# Mutating an antibody Fv against an antitoxin domain

An arginine closes the chain of our target, the antitoxin Xre/MbcA/ParS-like toxin-binding domain-containing protein. It sits on a short tail beside a helical surface, offering a binder both a long side chain and backbone atoms for hydrogen bonding.

Target sequence: MSMQDMYLSAFKQEHWDTFVELFDEWYATLPTEWKEEARLRGIPEDIGRVLLCEMKDSALKWIEKKVPALGDQSPASYLETEEGTNALRAAILRMPR

Starting antibody Fv: VH: QVQLQESGPGLVKPSETLSLTCTVSGFSISGVNHHWVRQAPGKGLEWLGVIPPDDFTEYNTPFTSRLTISVDTSKNQFSLKLSSVTAADTAVYYCARGLSPEGWHWGQGTLVTVSS VL: EIVLTQSPDFQSVTPKEKVTITCRASQSVDTNLHWYQQKPDQSPKLLIKHASTLVSGIPSRFSGSGSGTDFTLTINSLEAEDAATYYCQQTYSWPITFGQGTKLEIK

Predicted complex (target, then binder):
Amino acid sequence: MSMQDMYLSAFKQEHWDTFVELFDEWYATLPTEWKEEARLRGIPEDIGRVLLCEMKDSALKWIEKKVPALGDQSPASYLETEEGTNALRAAILRMPR
Amino acid sequence: QVQLQESGPGLVKPSETLSLTCTVSGFSISGVNHHWVRQAPGKGLEWLGVIPPDDFTEYNTPFTSRLTISVDTSKNQFSLKLSSVTAADTAVYYCARGLSPEGWHWGQGTLVTVSS
Amino acid sequence: EIVLTQSPDFQSVTPKEKVTITCRASQSVDTNLHWYQQKPDQSPKLLIKHASTLVSGIPSRFSGSGSGTDFTLTINSLEAEDAATYYCQQTYSWPITFGQGTKLEIK
Repeated sequence: MSMQDMYLSAFKQEHWDTFVELFDEWYATLPTEWKEEARLRGIPEDIGRVLLCEMKDSALKWIEKKVPALGDQSPASYLETEEGTNALRAAILRMPR
Repeated sequence: QVQLQESGPGLVKPSETLSLTCTVSGFSISGVNHHWVRQAPGKGLEWLGVIPPDDFTEYNTPFTSRLTISVDTSKNQFSLKLSSVTAADTAVYYCARGLSPEGWHWGQGTLVTVSS
Repeated sequence: EIVLTQSPDFQSVTPKEKVTITCRASQSVDTNLHWYQQKPDQSPKLLIKHASTLVSGIPSRFSGSGSGTDFTLTINSLEAEDAATYYCQQTYSWPITFGQGTKLEIK
């Protein structure tokens, strides 16, 4: 079982949707340029809301980095499939907060 | 507005299990991290563990063999059980709700004394 | 585990003076560093979130700065009510950790 399969098995849309809504006010304060760059790179808007709020412009670099918590794969590689995208959502929910 | 309230016995005998419940009001416990933190008298804050939205608990290393954190979403509650307590476990116990955008919301804390 | 070391441990301060408290992390926590005030018999009260964001309702004399490993909490003009213990907290990696605390007393 891959790291993606493990995260995917834990993913629940209800938990993700509730979590993302917490970022609405914070996201509204962010530079339009960051939002546009994330969209152009193919980052789903809901994921972009969380990452841009928490990581600012570093989010755009983090997407390409190999991340130990993702099995030394990049978030970008997870985003290549719908299943991988949900696995990434589950991984983001587990980040320390 | 969100409120967290700890409840449970204030006195626990050595070797027994310390059991506390945190009741959350004004917000559903789904979708957020819920933490337990303690503070021994005159000492600093010590993070005990968390139950995240997917119920994959994380415990601070010293407590992995003795600590269980659980959630009851139907009662909007989460709980702590710490087994085999000693006087070193005497502390004020806080529950907290962890949110990145807003920061943590804390309960009032409850003193638990471990004494014969 | 990321260790947070605060300085100083204790400071006796005259009202209206500027107070600076530092927190050094043993490894980078980016901006996931938060500051709390705690008075006797009370729960910790969040002052600054994400290194530098002032929490709503907190007086503007409080400010925070830093990123990575070196962080500062500043009280620009100390008030008597600011006598308390101050803690930094990182939420960058598990386990969540706190600094050892800085106790401020008035004169």

All structures and binding effects here are computed, and none has been tested experimentally. Numbering runs sequentially along each chain, without an antibody scheme. Binder residues are marked VH or VL, and unmarked residues belong to the target.

In the starting model, that terminal Arg97 forms backbone hydrogen bonds with VH His35 and VH Trp104 and rests against VL Thr91, while VL Trp94 covers Pro96. CDR-H3 lies across Leu22, Phe23 and Trp26 and reaches Glu54. CDR-H2 meets His15, Leu93 and Arg94. Each mutant is built on, and compared with, the parent sequence, meaning the best design so far.

## VH F27L/S100D

Introduced into the parent sequence, VH F27L/S100D produces a predicted loss in binding. In CDR-H1, leucine gives up the contact that VH Phe27 makes with Leu22. In CDR-H3, VH Ser100 hydrogen-bonds to target Glu54, whereas aspartate sets one negative charge beside another. Both lost packing and repulsion could contribute, and the pair is discarded.

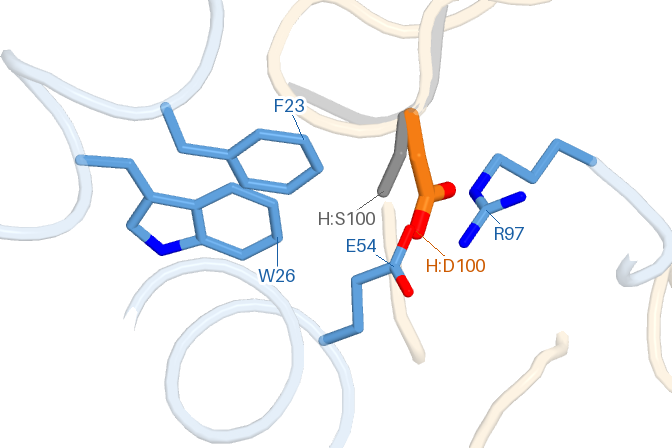
VH S100D near Phe23, Trp26, Glu54 and Arg97, with the old side chain gray, the new one orange and target residues blue. In every panel, a dashed line is a polar contact in that particular model; the description keeps to bonds found in a majority of the models.

## VH D54E

VH D54E appears to impair binding in the model. VH Asp54, in CDR-H2, forms a salt bridge with Arg94. Glutamate touches Ala10, Leu93 and Arg94, and VH Glu58 also reaches Arg94, but the bridge disappears. The charge is the same, so the extra methylene probably misplaces the carboxylate. Aspartate stays.

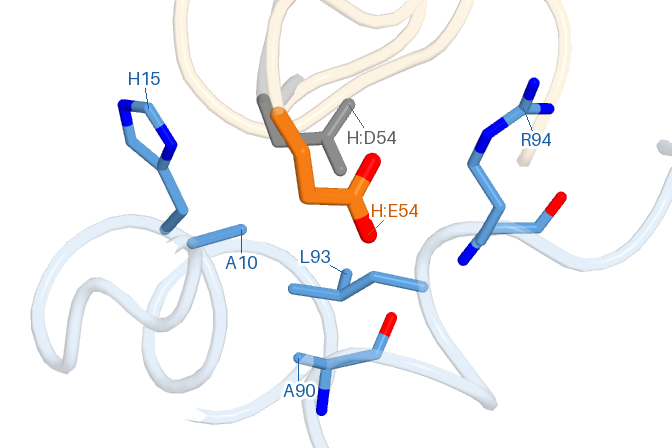
VH D54E with target Ala10, Leu93 and Arg94.

## VH F56W / VL W94M

Once VH F56W / VL W94M is made, the predicted interaction is undermined. The larger CDR-H2 ring keeps its contact with Arg94, adding a backbone hydrogen bond there and a contact with Met6. In CDR-L3, methionine still lies against Pro96. These contacts do not explain the loss, and neither mutation is kept.

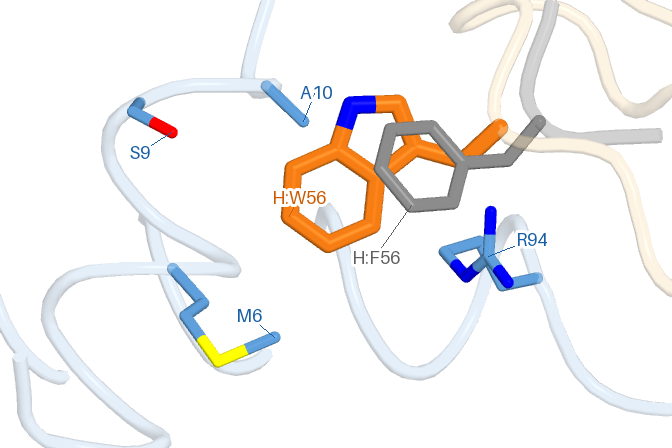
VH F56W with target Met6, Ser9, Ala10 and Arg94.

## VH G98K/W104F

In the parent sequence, VH G98K/W104F brings a computed loss in binding. Lysine reaches Arg97, which glycine only grazes, but phenylalanine lacks tryptophan's ring NH and loses the hydrogen bond to the Arg97 backbone. Within the same CDR-H3 loop, VH Pro101 leaves Leu22 and Phe23. A new salt bridge from VL Asp30 to Lys65 apparently cannot compensate, and the parent stands.

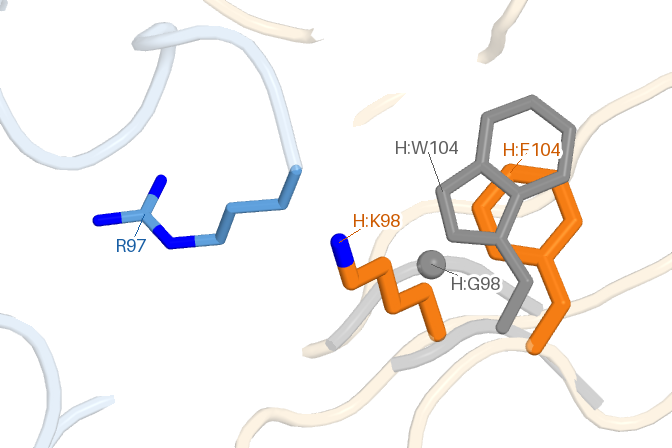
VH G98K/W104F around target Arg97, with the old binder superimposed on the new pose.

## VH S30L

VH S30L appears to improve modelled binding. Serine at this CDR-H1 position hardly reaches Thr18, while leucine settles against Glu14 and His15. Even polar residues have carbon surfaces that a hydrophobic side chain can cover, which probably explains the gain. This mutant becomes the parent sequence.

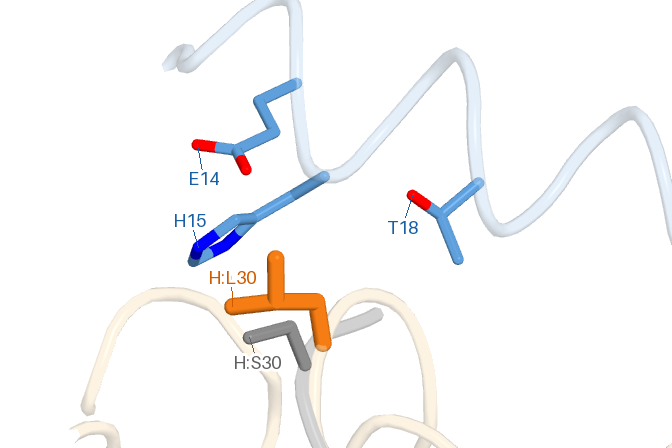
VH S30L with target Glu14, His15 and Thr18.

## VH H35Q/P101W

With VH H35Q/P101W in place, the interaction is predicted to weaken. Glutamine loses the hydrogen bond between VH His35 and the Arg97 backbone. Tryptophan, for all its bulk, meets the same Leu22, Phe23 and Trp26 as proline, while VH Ser100 stops packing against Phe23 and VH Trp104 against Arg97. Either the missing bond or crowding could be responsible, and both mutations are dropped.

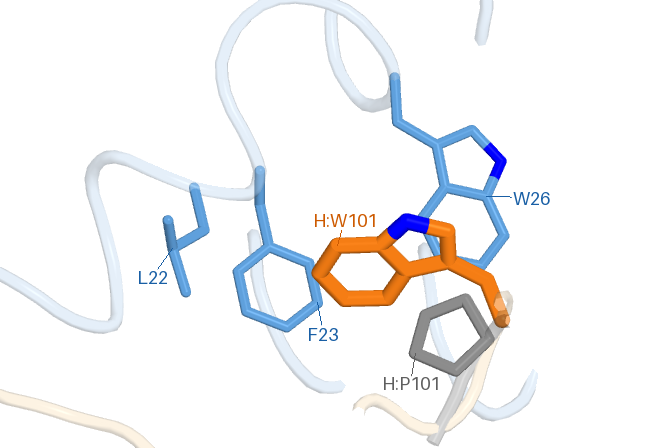
VH P101W with target Leu22, Phe23 and Trp26, the old binder overlaid on the new pose.

## VH P53R / VL W94R

Introducing VH P53R / VL W94R produces a large predicted loss in binding. In the parent, VH Pro53 rests on His15 and makes a backbone hydrogen bond with it, and VL Trp94 covers Met95 and Pro96. The mutant cannot be placed reliably, so its contacts are unknown. Two long cations may be unwelcome near Arg94 and Arg97. The parent is retained.

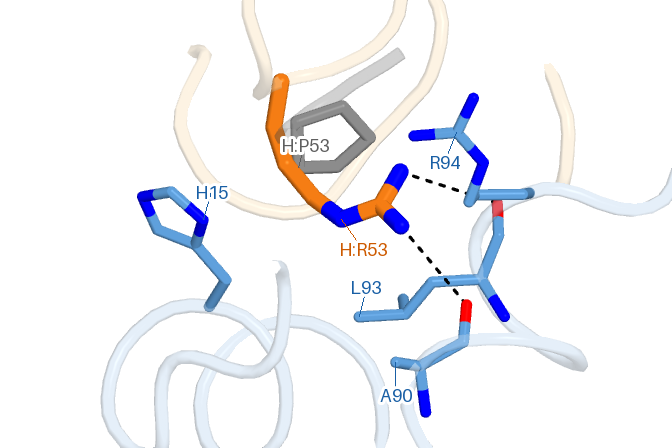
VH P53R with target His15, Ala90, Leu93 and Arg94.

## VH P53Q/G98Q

VH P53Q/G98Q appears to reduce computed binding. VH Gln53 still touches His15 but lacks the backbone hydrogen bond, and VH Gln98 now presses against Arg97. Meanwhile VH His35 loses its bond to Arg97, and packing is lost at Arg94 and Leu22. Filling the space beside a glycine may displace its neighbours, though the pairing leaves this uncertain. Neither mutation carries forward.

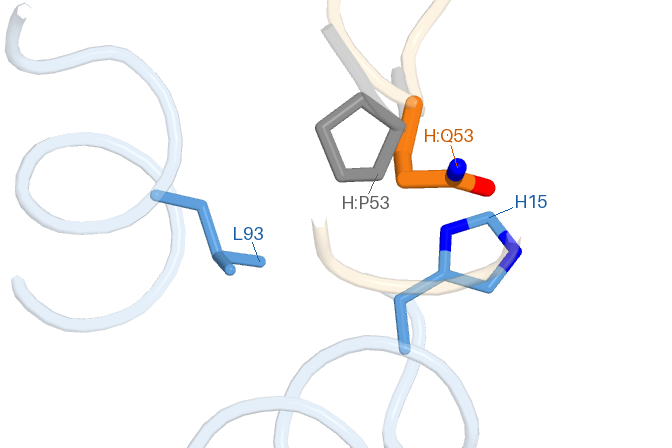
VH P53Q with target His15 and Leu93.

## VH G31S/H35E

Once VH G31S/H35E is made in CDR-H1, the modelled interaction suffers. Serine gains contact with Thr18 and Phe19, but glutamate forfeits the bond to the Arg97 backbone and finds no stable partner. An acid near an arginine does not guarantee a salt bridge. VH Leu30 also leaves Glu14, and VH Leu99 leaves Leu22. The parent is unchanged.

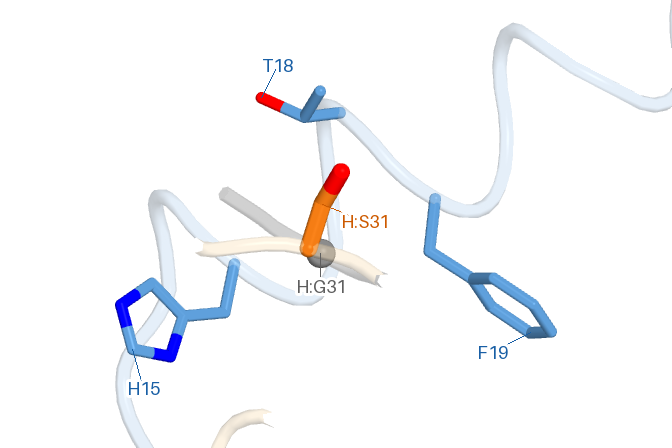
VH G31S with target His15, Thr18 and Phe19.

## VH P53D/D55G

Placed in the parent sequence, VH P53D/D55G produces no net change in predicted binding. Like proline, VH Asp53 both touches and hydrogen-bonds to His15, which may be why it is tolerated. VH position 55 has no lasting target contact as either aspartate or glycine. With no gain, the pair is set aside.

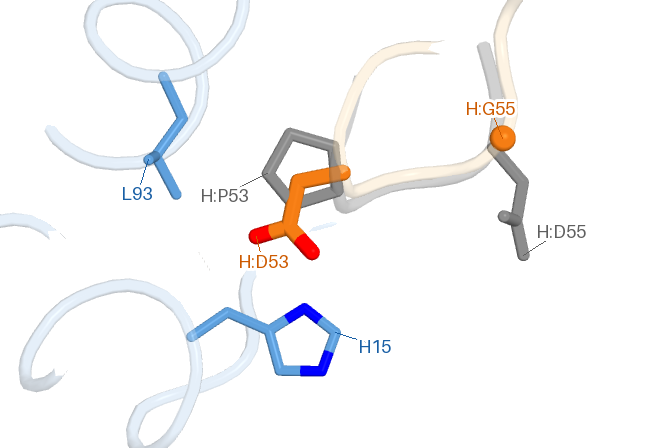
VH P53D/D55G with target His15 and Leu93.

## VH H35W/W104D

VH H35W/W104D appears to have little effect on modelled binding. VH Asp104 lets go of Arg97, while VH Trp35 keeps histidine's bond to the Arg97 backbone and adds packing. One tryptophan may be standing in for the other. VL Thr91 gains Pro96, but CDR-H3 loses contacts with Leu22 and Phe23 and its hydrogen bond to target Glu54. The parent stays.

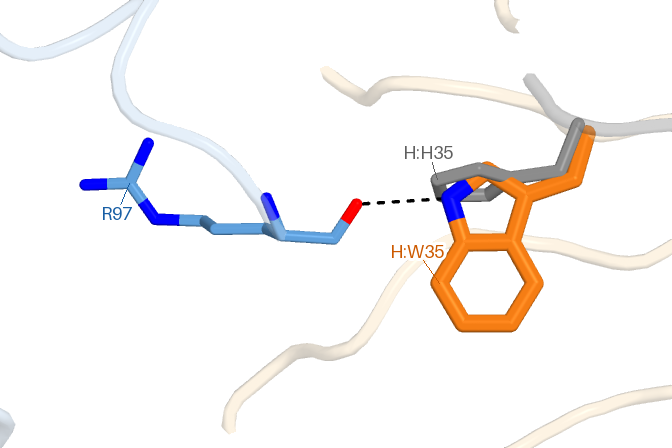
VH H35W beside target Arg97.

## VH N33Q/S100K

Once VH N33Q/S100K is made, the predicted interaction is strengthened. In CDR-H1, VH Asn33 hydrogen-bonds only to the backbone of Met95, whereas the longer glutamine bonds to those of Leu93, Met95 and Arg97. VH Lys100 gives up serine's hydrogen bond and lies against target Glu54, a plausible charge match although no salt bridge is seen.

Nearby, VH Leu99 gains Phe23 and Trp26, and VH Glu102 gains Trp26, while VH His35 releases Arg97 and VH Pro101 leaves Leu22. The credit cannot be divided between the mutations, and both enter the parent sequence.

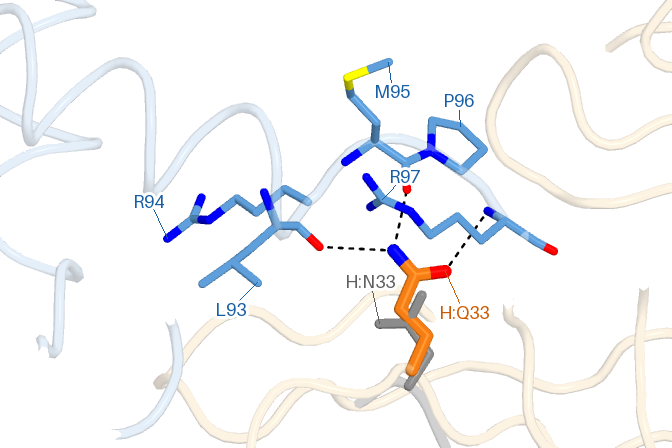
VH N33Q along the target segment from Leu93 to Arg97.

## VH L99V

Introduced into this parent, VH L99V leaves computed binding about the same. Leucine spans Leu22, Phe23 and Trp26, while the shorter valine reaches only Trp26. VH Phe27 picks up Leu22, perhaps offsetting part of the lost packing. Leucine is retained.

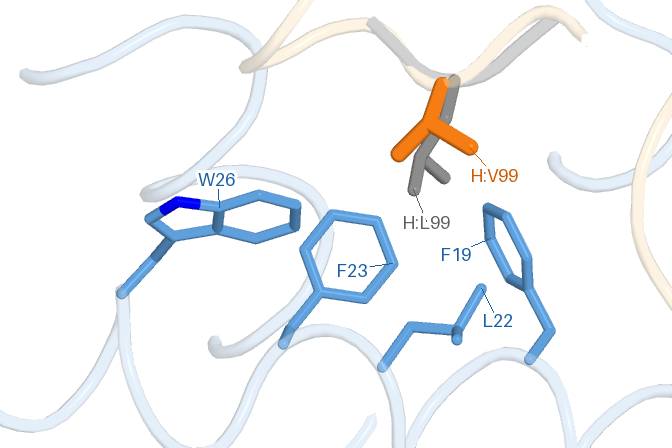
VH L99V with target Phe19, Leu22, Phe23 and Trp26.

## VH P52R/K100I

VH P52R/K100I appears to impair predicted binding. Arginine reaches His15 and Leu93 from a previously unengaged CDR-H2 position, and isoleucine touches target Glu54 and Arg97 without lysine's positive charge. The binder shifts: VH Asp55 takes over the Arg94 salt bridge from VH Asp54, and VH Leu30 leaves Glu14 and Thr18. The shift or the lost charge could explain the result, and the pair is rejected.

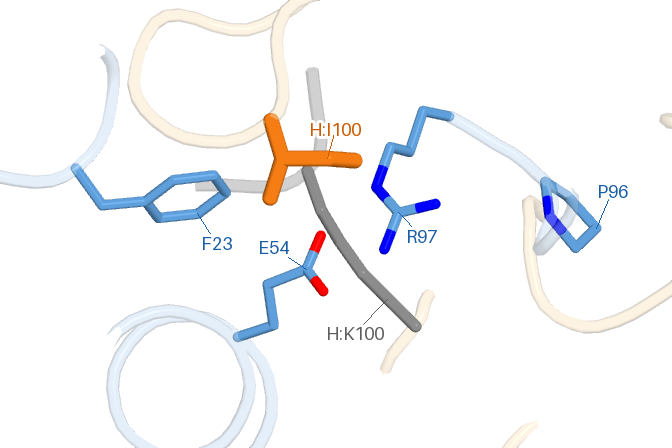
VH K100I with target Phe23, Glu54, Pro96 and Arg97.

## VH D55G / VL Y92S

With VH D55G / VL Y92S in place, the modelled interaction grows stronger. VH position 55 stays clear of the target, and VL position 92, in CDR-L3, only brushes Pro96 before and after. VH Asp54 gains Ala10, while VH Leu30 loses His15. These contacts hardly explain the gain, although glycine might let CDR-H2 turn more easily. VH D55G was neutral alongside VH P53D, but neither present mutation has been tried alone. Both join the parent sequence.

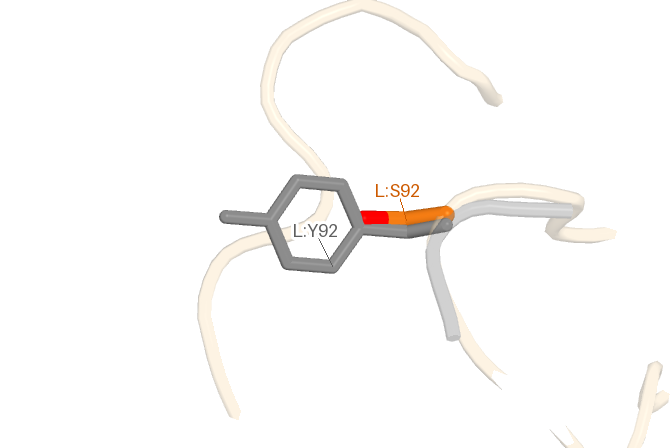
VL Y92S, with no target residue near enough to be drawn.

## VH G98Q/P101I

Adding VH G98Q/P101I to the parent sequence produces a large loss in expected binding. VH Pro101 contacts target Phe23, Trp26, Cys53 and Glu54, of which isoleucine keeps only Trp26 and Cys53. VH Gln98 again leans on Arg97, whose backbone loses its bonds to VH Gln33 and VH Trp104. New contacts form at Leu93 and Arg94, but a crowded tail and a less rigid CDR-H3 plausibly outweigh them. The parent stands.

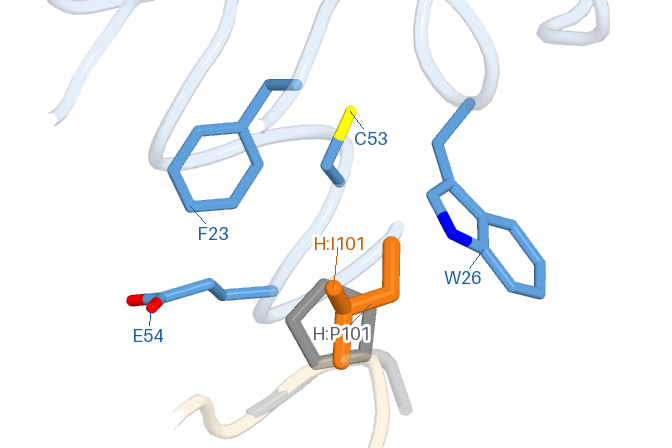
VH P101I with target Phe23, Trp26, Cys53 and Glu54.

## VH G31S/D54N

VH G31S/D54N appears to weaken binding in the model. Neutral asparagine cannot keep the Arg94 salt bridge and touches Leu93 instead, although VH Glu58 forms a replacement bridge. Serine meets Thr18 and Leu22, but VH Leu30 loses Glu14 and Thr18, and VH Pro53 loses His15. Both mutants containing VH Ser31 thus lose the Glu14 contact, hinting that glycine helps seat CDR-H1. Neither mutation is kept.

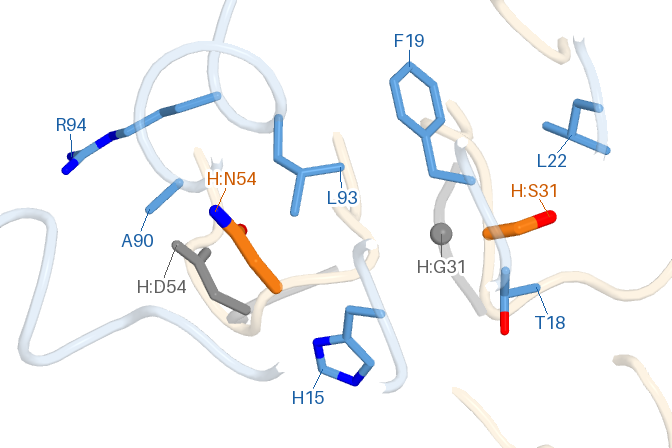
VH G31S/D54N with target Thr18, Leu22, Leu93 and Arg94.

## VH L99P / VL S92G

Once VH L99P / VL S92G is made, the predicted interaction is severely undermined. Proline abandons Leu22, Phe23 and Trp26 for Arg97. VH Pro101 gains Leu22 but loses target Cys53 and Glu54, and VH Glu102 leaves Trp26. VL position 92 still only skims Pro96. Since valine was tolerated at VH position 99, proline's backbone constraint may be distorting CDR-H3, though the VL glycine could contribute. The mutant is discarded.

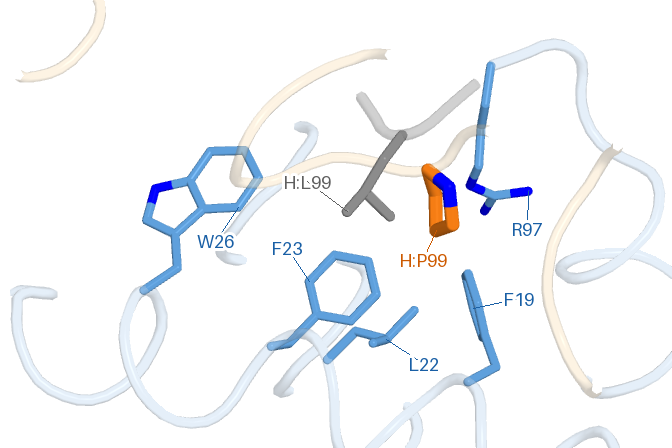
VH L99P with target Leu22, Phe23, Trp26 and Arg97.

## The resulting design and what the target favors

The best design carries VH S30L/N33Q/D55G/S100K and VL Y92S. Its interface is modelled with confidence, and it is predicted to bind far better than the starting Fv.

Final sequence: VH: QVQLQESGPGLVKPSETLSLTCTVSGFSILGVQHHWVRQAPGKGLEWLGVIPPDGFTEYNTPFTSRLTISVDTSKNQFSLKLSSVTAADTAVYYCARGLKPEGWHWGQGTLVTVSS VL: EIVLTQSPDFQSVTPKEKVTITCRASQSVDTNLHWYQQKPDQSPKLLIKHASTLVSGIPSRFSGSGSGTDFTLTINSLEAEDAATYYCQQTSSWPITFGQGTKLEIK

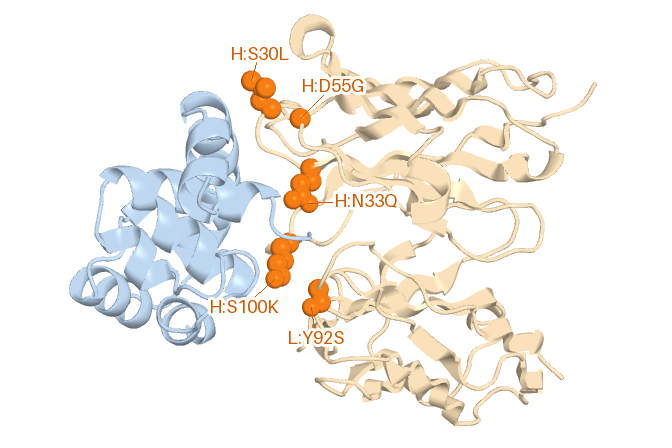
The final complex, with the target pale blue, the binder pale orange and side chains that differ from the start as orange spheres.

The predictions favor holding the target's tail by its backbone. VH Gln33 bonds to Leu93, Met95 and Arg97, VH Trp104 adds a bond and packing at Arg97, and VL Thr91 and VL Trp94 flank Arg97 and Pro96. They also favor well-placed complementary charges: a short acid at VH position 54 for Arg94, with VH Phe56 alongside, and, less certainly, lysine at VH position 100 beside target Glu54.

On the helices, the models prefer nonpolar packing. VH Leu30 covers Glu14 and Thr18, VH Pro53 meets His15, and VH Leu99 and VH Pro101 share the patch formed by Leu22, Phe23 and Trp26. There is some latitude, since VH Val99 is tolerated, as is VH Asp53 together with VH Gly55.

The warnings come mostly from paired mutations and are correspondingly tentative. The predictions disfavor adding side chains at VH Gly31 or VH Gly98, putting proline at VH position 99, replacing VH Pro101 with something bulkier, or lengthening or neutralizing VH Asp54. They also argue against an acid facing target Glu54 and against new arginines near the target's already basic tail.